The target is the beta subunit of archaeal translation initiation factor IF-2, part of the complex that brings initiator tRNA to the ribosome. The site runs from a helix near its N-terminus, through a long loop, to a short strand.

Target sequence: MSTSSDEYLKLLSRVEDVLAKGELKERITIPELRAFRIGMRTVIRNLGEIAKTLNRDPKHLALFFAKSLATSFAMREGALILKGVFQRSQLNGILQRYVESYVRCPVCKRLDTHIVKEEGFYFLLCDVCGAKSSVRKL

The starting design is a 90-residue minibinder with two helices: DLMAHKMLKYMYKQNRIKRKNARKDYKKDAKELKEILKNASKKDKKSIKEEIKHDKKYMKKIDKRFDYFKEALDILKEALKVREKILKNQ

The two are predicted to dock like this:
Amino acid sequence: MSTSSDEYLKLLSRVEDVLAKGELKERITIPELRAFRIGMRTVIRNLGEIAKTLNRDPKHLALFFAKSLATSFAMREGALILKGVFQRSQLNGILQRYVESYVRCPVCKRLDTHIVKEEGFYFLLCDVCGAKSSVRKL
Amino acid sequence: DLMAHKMLKYMYKQNRIKRKNARKDYKKDAKELKEILKNASKKDKKSIKEEIKHDKKYMKKIDKRFDYFKEALDILKEALKVREKILKNQ
């Protein structure tokens, strides 16, 4: 191969390596939970940001947390306040289950989805592959 | 190619905005957490300190991700210059 052709291919290989190292091929990056304890409550400060990133109703996400933890909740300015003390690992597990149940397309596995309501039923519609699947109510 | 360059440049600009917004939120949250810390119980202070540390690590992840976008864009720009030399010599 010529010196110029070898240089070009080597540079493209480096671009692919950098994109892989940074995990830059995923369009949607879910923010990490920002949570702390106050008294006998757990505060998730960025629930609204997470819901916006997932293109979901923050109340829907909040109800999933509360139901999963069998507790009551309040929402204030994008924060979720849960009655009880919960570990970060528990909260992360619940968020992951929410993503798999209500966000991830079952066909192409992308997170680029939204919910549509048609005649009293809820459907997950993928913006990438166009798949439409039914969604369980909470 | 030129389309890949335009897409990566767009992603870089979007991540620059994301990084700027994340830094603003980080500064606001740090002030709020320090204020809450002043009056917190011993157990609550531990949780709040852990959240402050977690936020710092998260901000570092955002900075590192942005650095990777810039590196990829710079390398792609160099590759496009080399490709243009190849095409001119044909």

All structures and binding changes here come from computer predictions, not measurements. Each mutant is compared with the parent, the best design so far.

## Mutant 1

Would changing binder Lys43 to Glu and Ala79 to Ile give a better predicted binder?

Result: Yes, a better one, which becomes the parent. Ala79 touches target Tyr8 and Leu11, while the larger Ile also reaches Leu12 and Val15, plausibly filling out this hydrophobic helix face. Glu43 removes a positive charge near target Arg37 but hardly contacts it. Either substitution could be responsible.

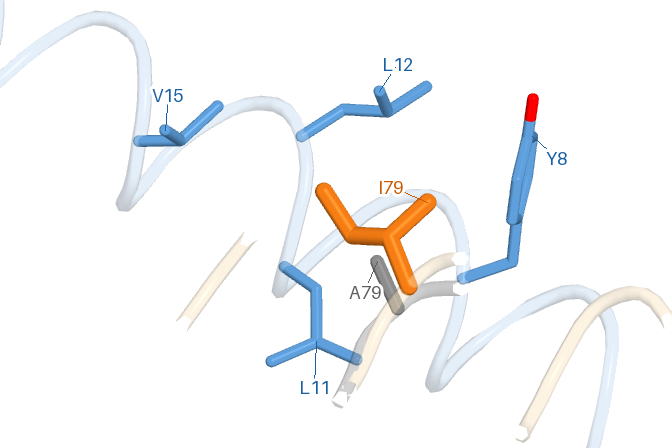
Ala79 to Ile beside target Tyr8, Leu11, Leu12 and Val15, with the old side chain gray, the new one orange and the target blue. The close-ups each come from a single predicted structure, whose polar contacts are dashed; a bond that most other predictions lack is treated as absent in the text.

## Mutant 2

With binder Leu8 to Gln, Leu33 to Arg and Glu71 to Asp, is predicted binding at least as good as the parent's?

Result: No, it falls short. Leu33 lies against target Phe36 and Arg45, whereas Arg only grazes Phe36 and may be unwelcome near another arginine. The shorter Asp71 nearly loses target Val18. Gln8 gains contact with target Leu19, apparently too little to compensate.

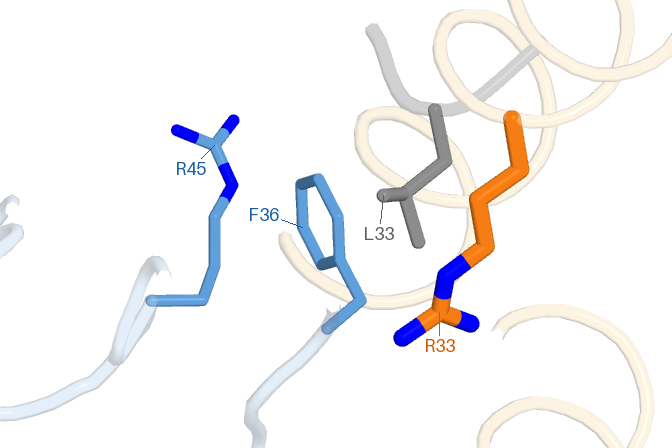
Leu33 to Arg, with target Phe36 and Arg45.

## Mutant 3

Is binder Ser47 to Ile predicted to strengthen binding?

Result: No, it probably weakens it greatly, and no reliable pose emerges. Ser47 hydrogen-bonds to the backbone of target Arg37. Ile has no hydroxyl for that bond, and its bulk may crowd the strand.

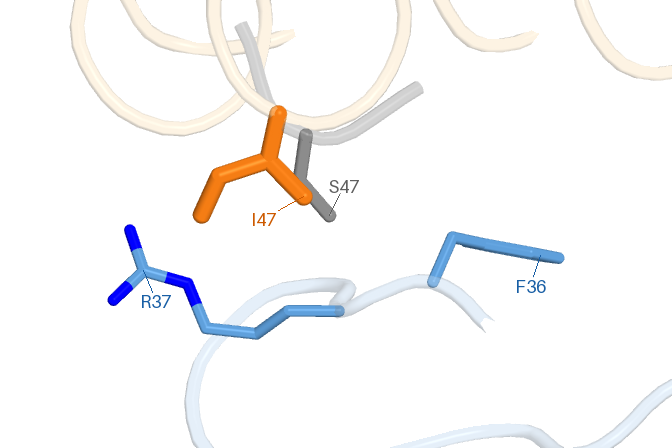
Ser47 to Ile, with target Phe36 and Arg37.

## Mutant 4

Would binder Glu43 to Trp, Lys61 to Tyr and Ala72 to Phe improve predicted binding?

Result: No, they make it worse. Trp43 rests on target Arg37, Phe72 presses on target Val15 and Leu19, and Tyr61 trades a salt bridge with target Glu32 for a hydrogen bond to Glu23. Meanwhile, binder Tyr68 loses target Leu24 and binder Leu76 loses Val15, so the added bulk may displace existing packing.

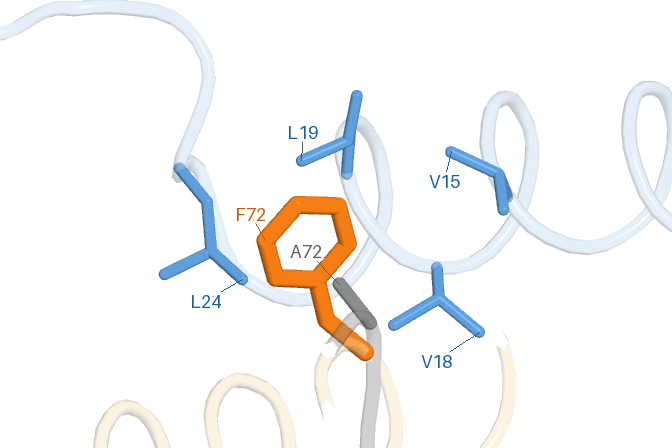
Ala72 to Phe, with target Val15, Val18, Leu19 and Leu24.

## Mutant 5

Is a mutant with binder Tyr68 to Asn and Phe69 to Tyr expected to keep up with the parent?

Result: No, it falls far short and cannot be placed with confidence. Tyr68 covers target Val18, Lys21, Gly22 and Leu24, and Phe69 also meets Leu24. Shrinking one side chain and adding a hydroxyl to the other may spoil this largely nonpolar fit.

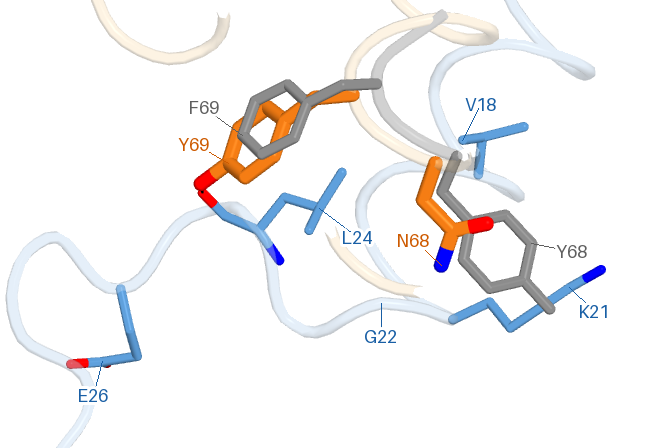
Tyr68 to Asn and Phe69 to Tyr, with target Val18, Lys21, Gly22 and Leu24.

## Mutant 6

Is binder His54 to Asn expected to tighten binding?

Result: No, it is probably neutral. His54 hydrogen-bonds to target Glu32 and leans on Arg88, while Asn keeps only a faint contact with Arg88. The histidine's contacts seem dispensable, or are offset as binder Glu51 takes over a salt bridge to target Arg45 from binder Glu32.

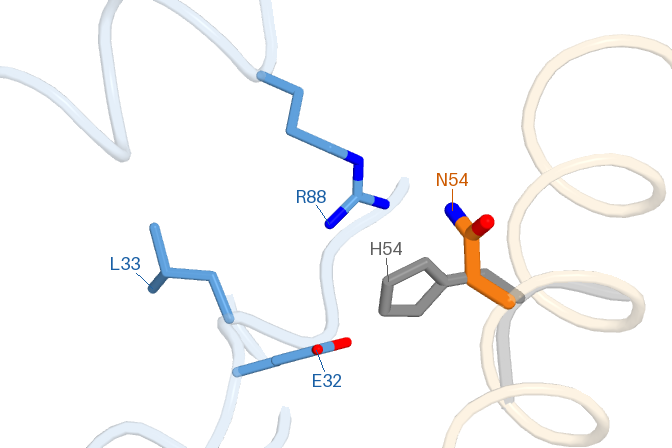
His54 to Asn, with target Glu32, Leu33 and Arg88.

## Mutant 7

Would binder Arg65 to Lys yield a better predicted binder?

Result: No, an equivalent one. Arg65 hydrogen-bonds to the target backbone at Gly22, Glu23 and Glu26. Lys bonds to target Thr29 instead and stays against Leu24, suggesting that this loop accepts different hydrogen-bond donors.

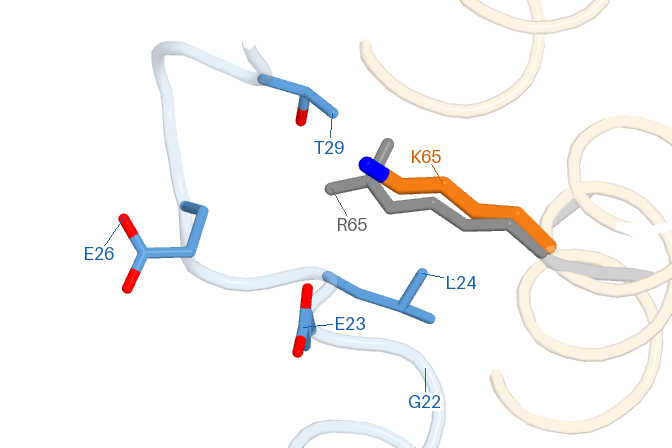
Arg65 to Lys, with target Gly22, Glu23, Leu24, Glu26 and Thr29.

## Mutant 8

Does predicted binding hold up with binder Glu51 to Asp and Ile79 to Gln?

Result: No, it drops sharply, leaving no trustworthy pose. Glu51 hydrogen-bonds to the backbone of target Ala35 and forms a salt bridge with Arg88. Asp keeps the charge but may lack the reach. Gln79 puts a polar amide where Ile meets the hydrophobic helix face. The two effects cannot be separated.

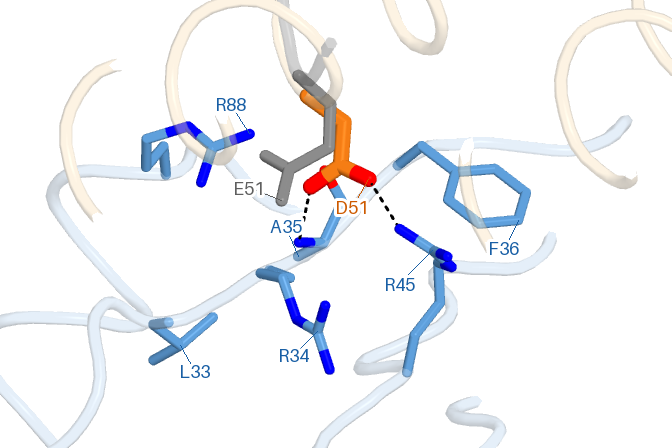
Glu51 to Asp, with target Arg34, Ala35, Phe36 and Arg88.

## Mutant 9

Is binder Met7 to Leu predicted to strengthen binding?

Result: No, predicted binding stays about the same. Neither side chain makes lasting contact with the target, and both are nonpolar and suit a helix.

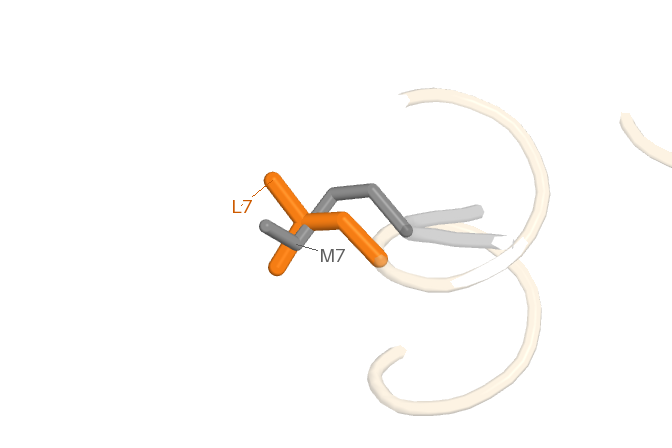
Met7 to Leu, with no target residue close enough to draw.

## Mutant 10

Would binder Asp29 to Arg, Leu33 to Met and Glu43 to Lys make a better predicted binder?

Result: Yes, and all three pass into the new parent. Asp29 forms salt bridges with target Arg34 and Arg45, whereas Arg lies against Arg34 despite their like charges. Met33 preserves the contacts with target Phe36 and Arg45, and the restored Lys43 scarcely meets target Arg37. These contacts do not readily explain the gain.

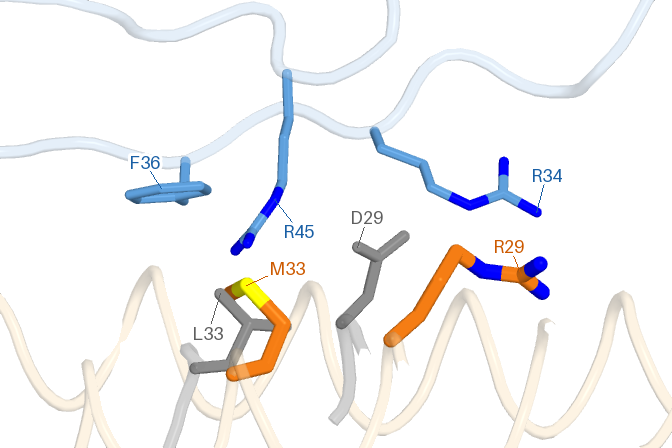
Asp29 to Arg and Leu33 to Met, with target Arg34, Phe36 and Arg45.

## Mutant 11

Is binder Arg29 to Tyr predicted to do at least as well as the parent?

Result: Yes, it surpasses the parent and replaces it. Tyr removes the like-charge pairing with target Arg34 and lies against both Arg34 and Arg45. Aromatic rings pair well with arginine's flat, charged end, which may explain the gain. Binder Asp25 also picks up a salt bridge with Arg34.

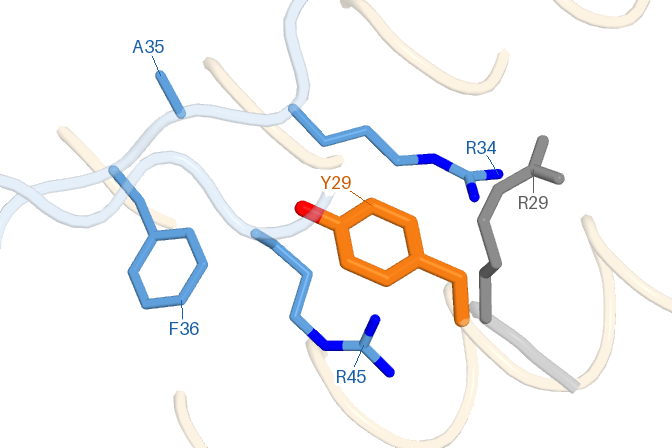
Arg29 to Tyr, with target Arg34, Phe36 and Arg45.

## Mutant 12

Are binder Tyr29 to Asn, Ile36 to Val and Glu51 to Arg expected to strengthen binding?

Result: No, they probably weaken it severely, and the pose becomes uncertain. Asn29 gives up the ring, Val36 shortens a side chain that touches target Phe36, and Arg51 reverses the charge facing target Arg88. Any of these could contribute.

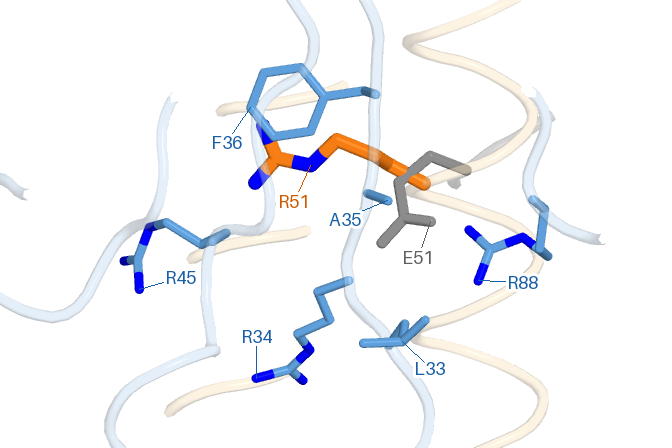
Glu51 to Arg, laid onto the parent's pose, with target Arg34, Ala35, Phe36 and Arg88.

## Mutant 13

Would binder Glu32 to Asp and Ser47 to Arg raise predicted affinity?

Result: No, they give a far worse predicted binder. The shorter Asp32 loses the salt bridge to target Arg45. Arg47 loses the backbone hydrogen bond and brings positive charge beside target Arg37, while binder Asp44 loses its packing with Arg37 and Ile38. As with Ile47, bulk may be a problem, though Asp32 could share the blame.

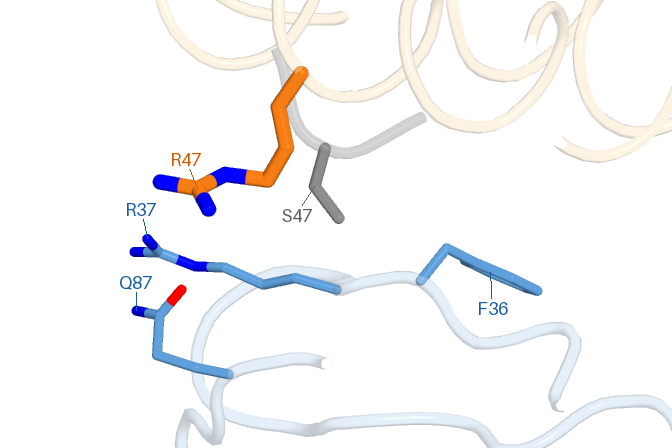
Ser47 to Arg, with target Phe36, Arg37 and Gln87.

## Mutant 14

Does binder Ile48 to Ala at least match the parent's predicted binding?

Result: No, it falls short. Ile48 sits against target Phe36, while Ala makes no stable target contact. Binder Glu51 also loses its packing with target Ala35 and Phe36, suggesting that Ile48 helps seat the helix on the strand.

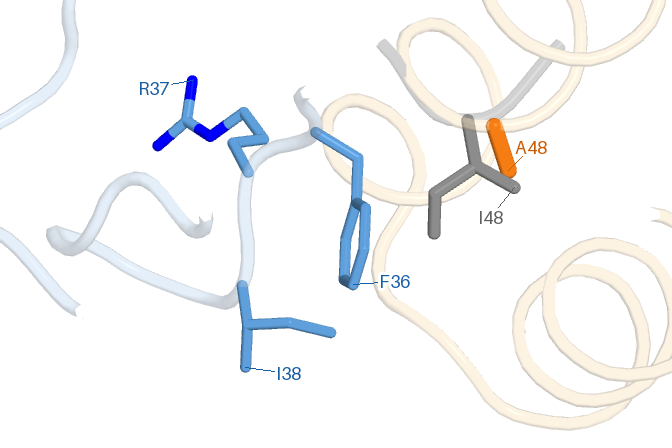
Ile48 to Ala, with target Phe36, Arg37 and Ile38.

## Mutant 15

Is binder Arg65 to Gln predicted to improve binding?

Result: No, it is probably neutral. Gln keeps the hydrogen bond to the target's Gly22 backbone but loses those to Glu23 and Thr29, while binder Lys61 gains a salt bridge with Glu23. Positive charge at position 65 appears optional.

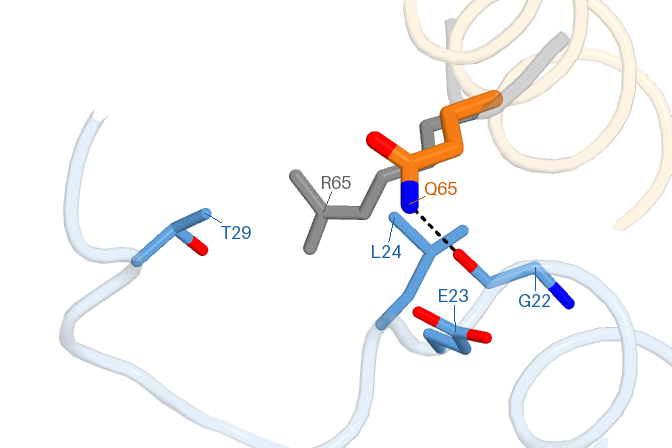
Arg65 to Gln, with target Gly22, Glu23, Leu24 and Thr29.

## Mutant 16

Would binder Glu51 to His give a better predicted binder?

Result: No, a far worse one. His still touches target Arg34 and Phe36 but loses both the Ala35 backbone hydrogen bond and the Arg88 salt bridge. This lone substitution suggests that glutamate's reach and charge anchor the binder, consistent with the mutants carrying Asp or Arg here.

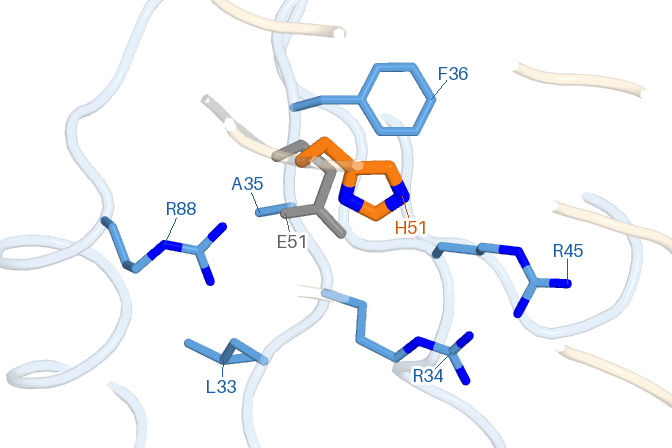
Glu51 to His, with target Arg34, Ala35, Phe36 and Arg88.

## Mutant 17

With binder His54 to Asp, Tyr68 to Gln and Glu78 to Ile, is binding expected to equal or exceed the parent's?

Result: No, it falls far short, with no dependable pose. Asp54 replaces a contact with target Glu32 and Arg88, and may be repelled by the former. Gln68 removes the ring over target Val18, Lys21 and Gly22, and Ile78 alters a contact with target Leu11. Both mutants lacking Tyr68 fare badly, but neither isolates it.

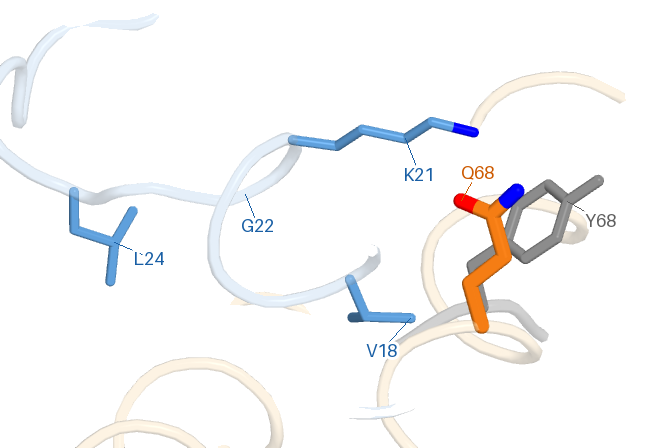
Tyr68 to Gln, with target Val18, Lys21, Gly22 and Leu24.

## What the target wants

Mutant 11 is the best design overall, predicted to bind far better than the start and with a confident interface. Its net changes are Asp29 to Tyr, Leu33 to Met and Ala79 to Ile.

Final sequence: DLMAHKMLKYMYKQNRIKRKNARKDYKKYAKEMKEILKNASKKDKKSIKEEIKHDKKYMKKIDKRFDYFKEALDILKEILKVREKILKNQ

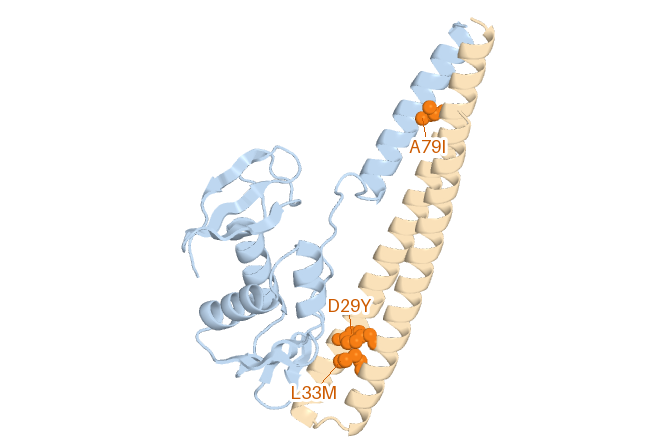
The final complex, with the target pale blue, the binder pale orange and side chains that differ from the start as orange spheres.

Along the target's strand, the predictions favor binder Glu51 reaching the Ala35 backbone and Arg88, a small hydrogen-bonding Ser47 against the Arg37 backbone, and hydrophobic Ile48 on Phe36. Beside these, they favor aromatic Tyr29 against target Arg34 and Arg45, and nonpolar Met or Leu at binder position 33.

Along the target's helix, they favor binder Ile79 on the hydrophobic face and Tyr68 near the helix end, though that evidence comes from combined substitutions. Binder positions 7, 54 and 65 tolerate the single substitutions tried.

The predictions argue against enlarging binder Ser47, replacing Glu51 or trimming Ile48, and, less directly, against making Tyr68 or Ile79 a polar amide or adding several bulky rings at once.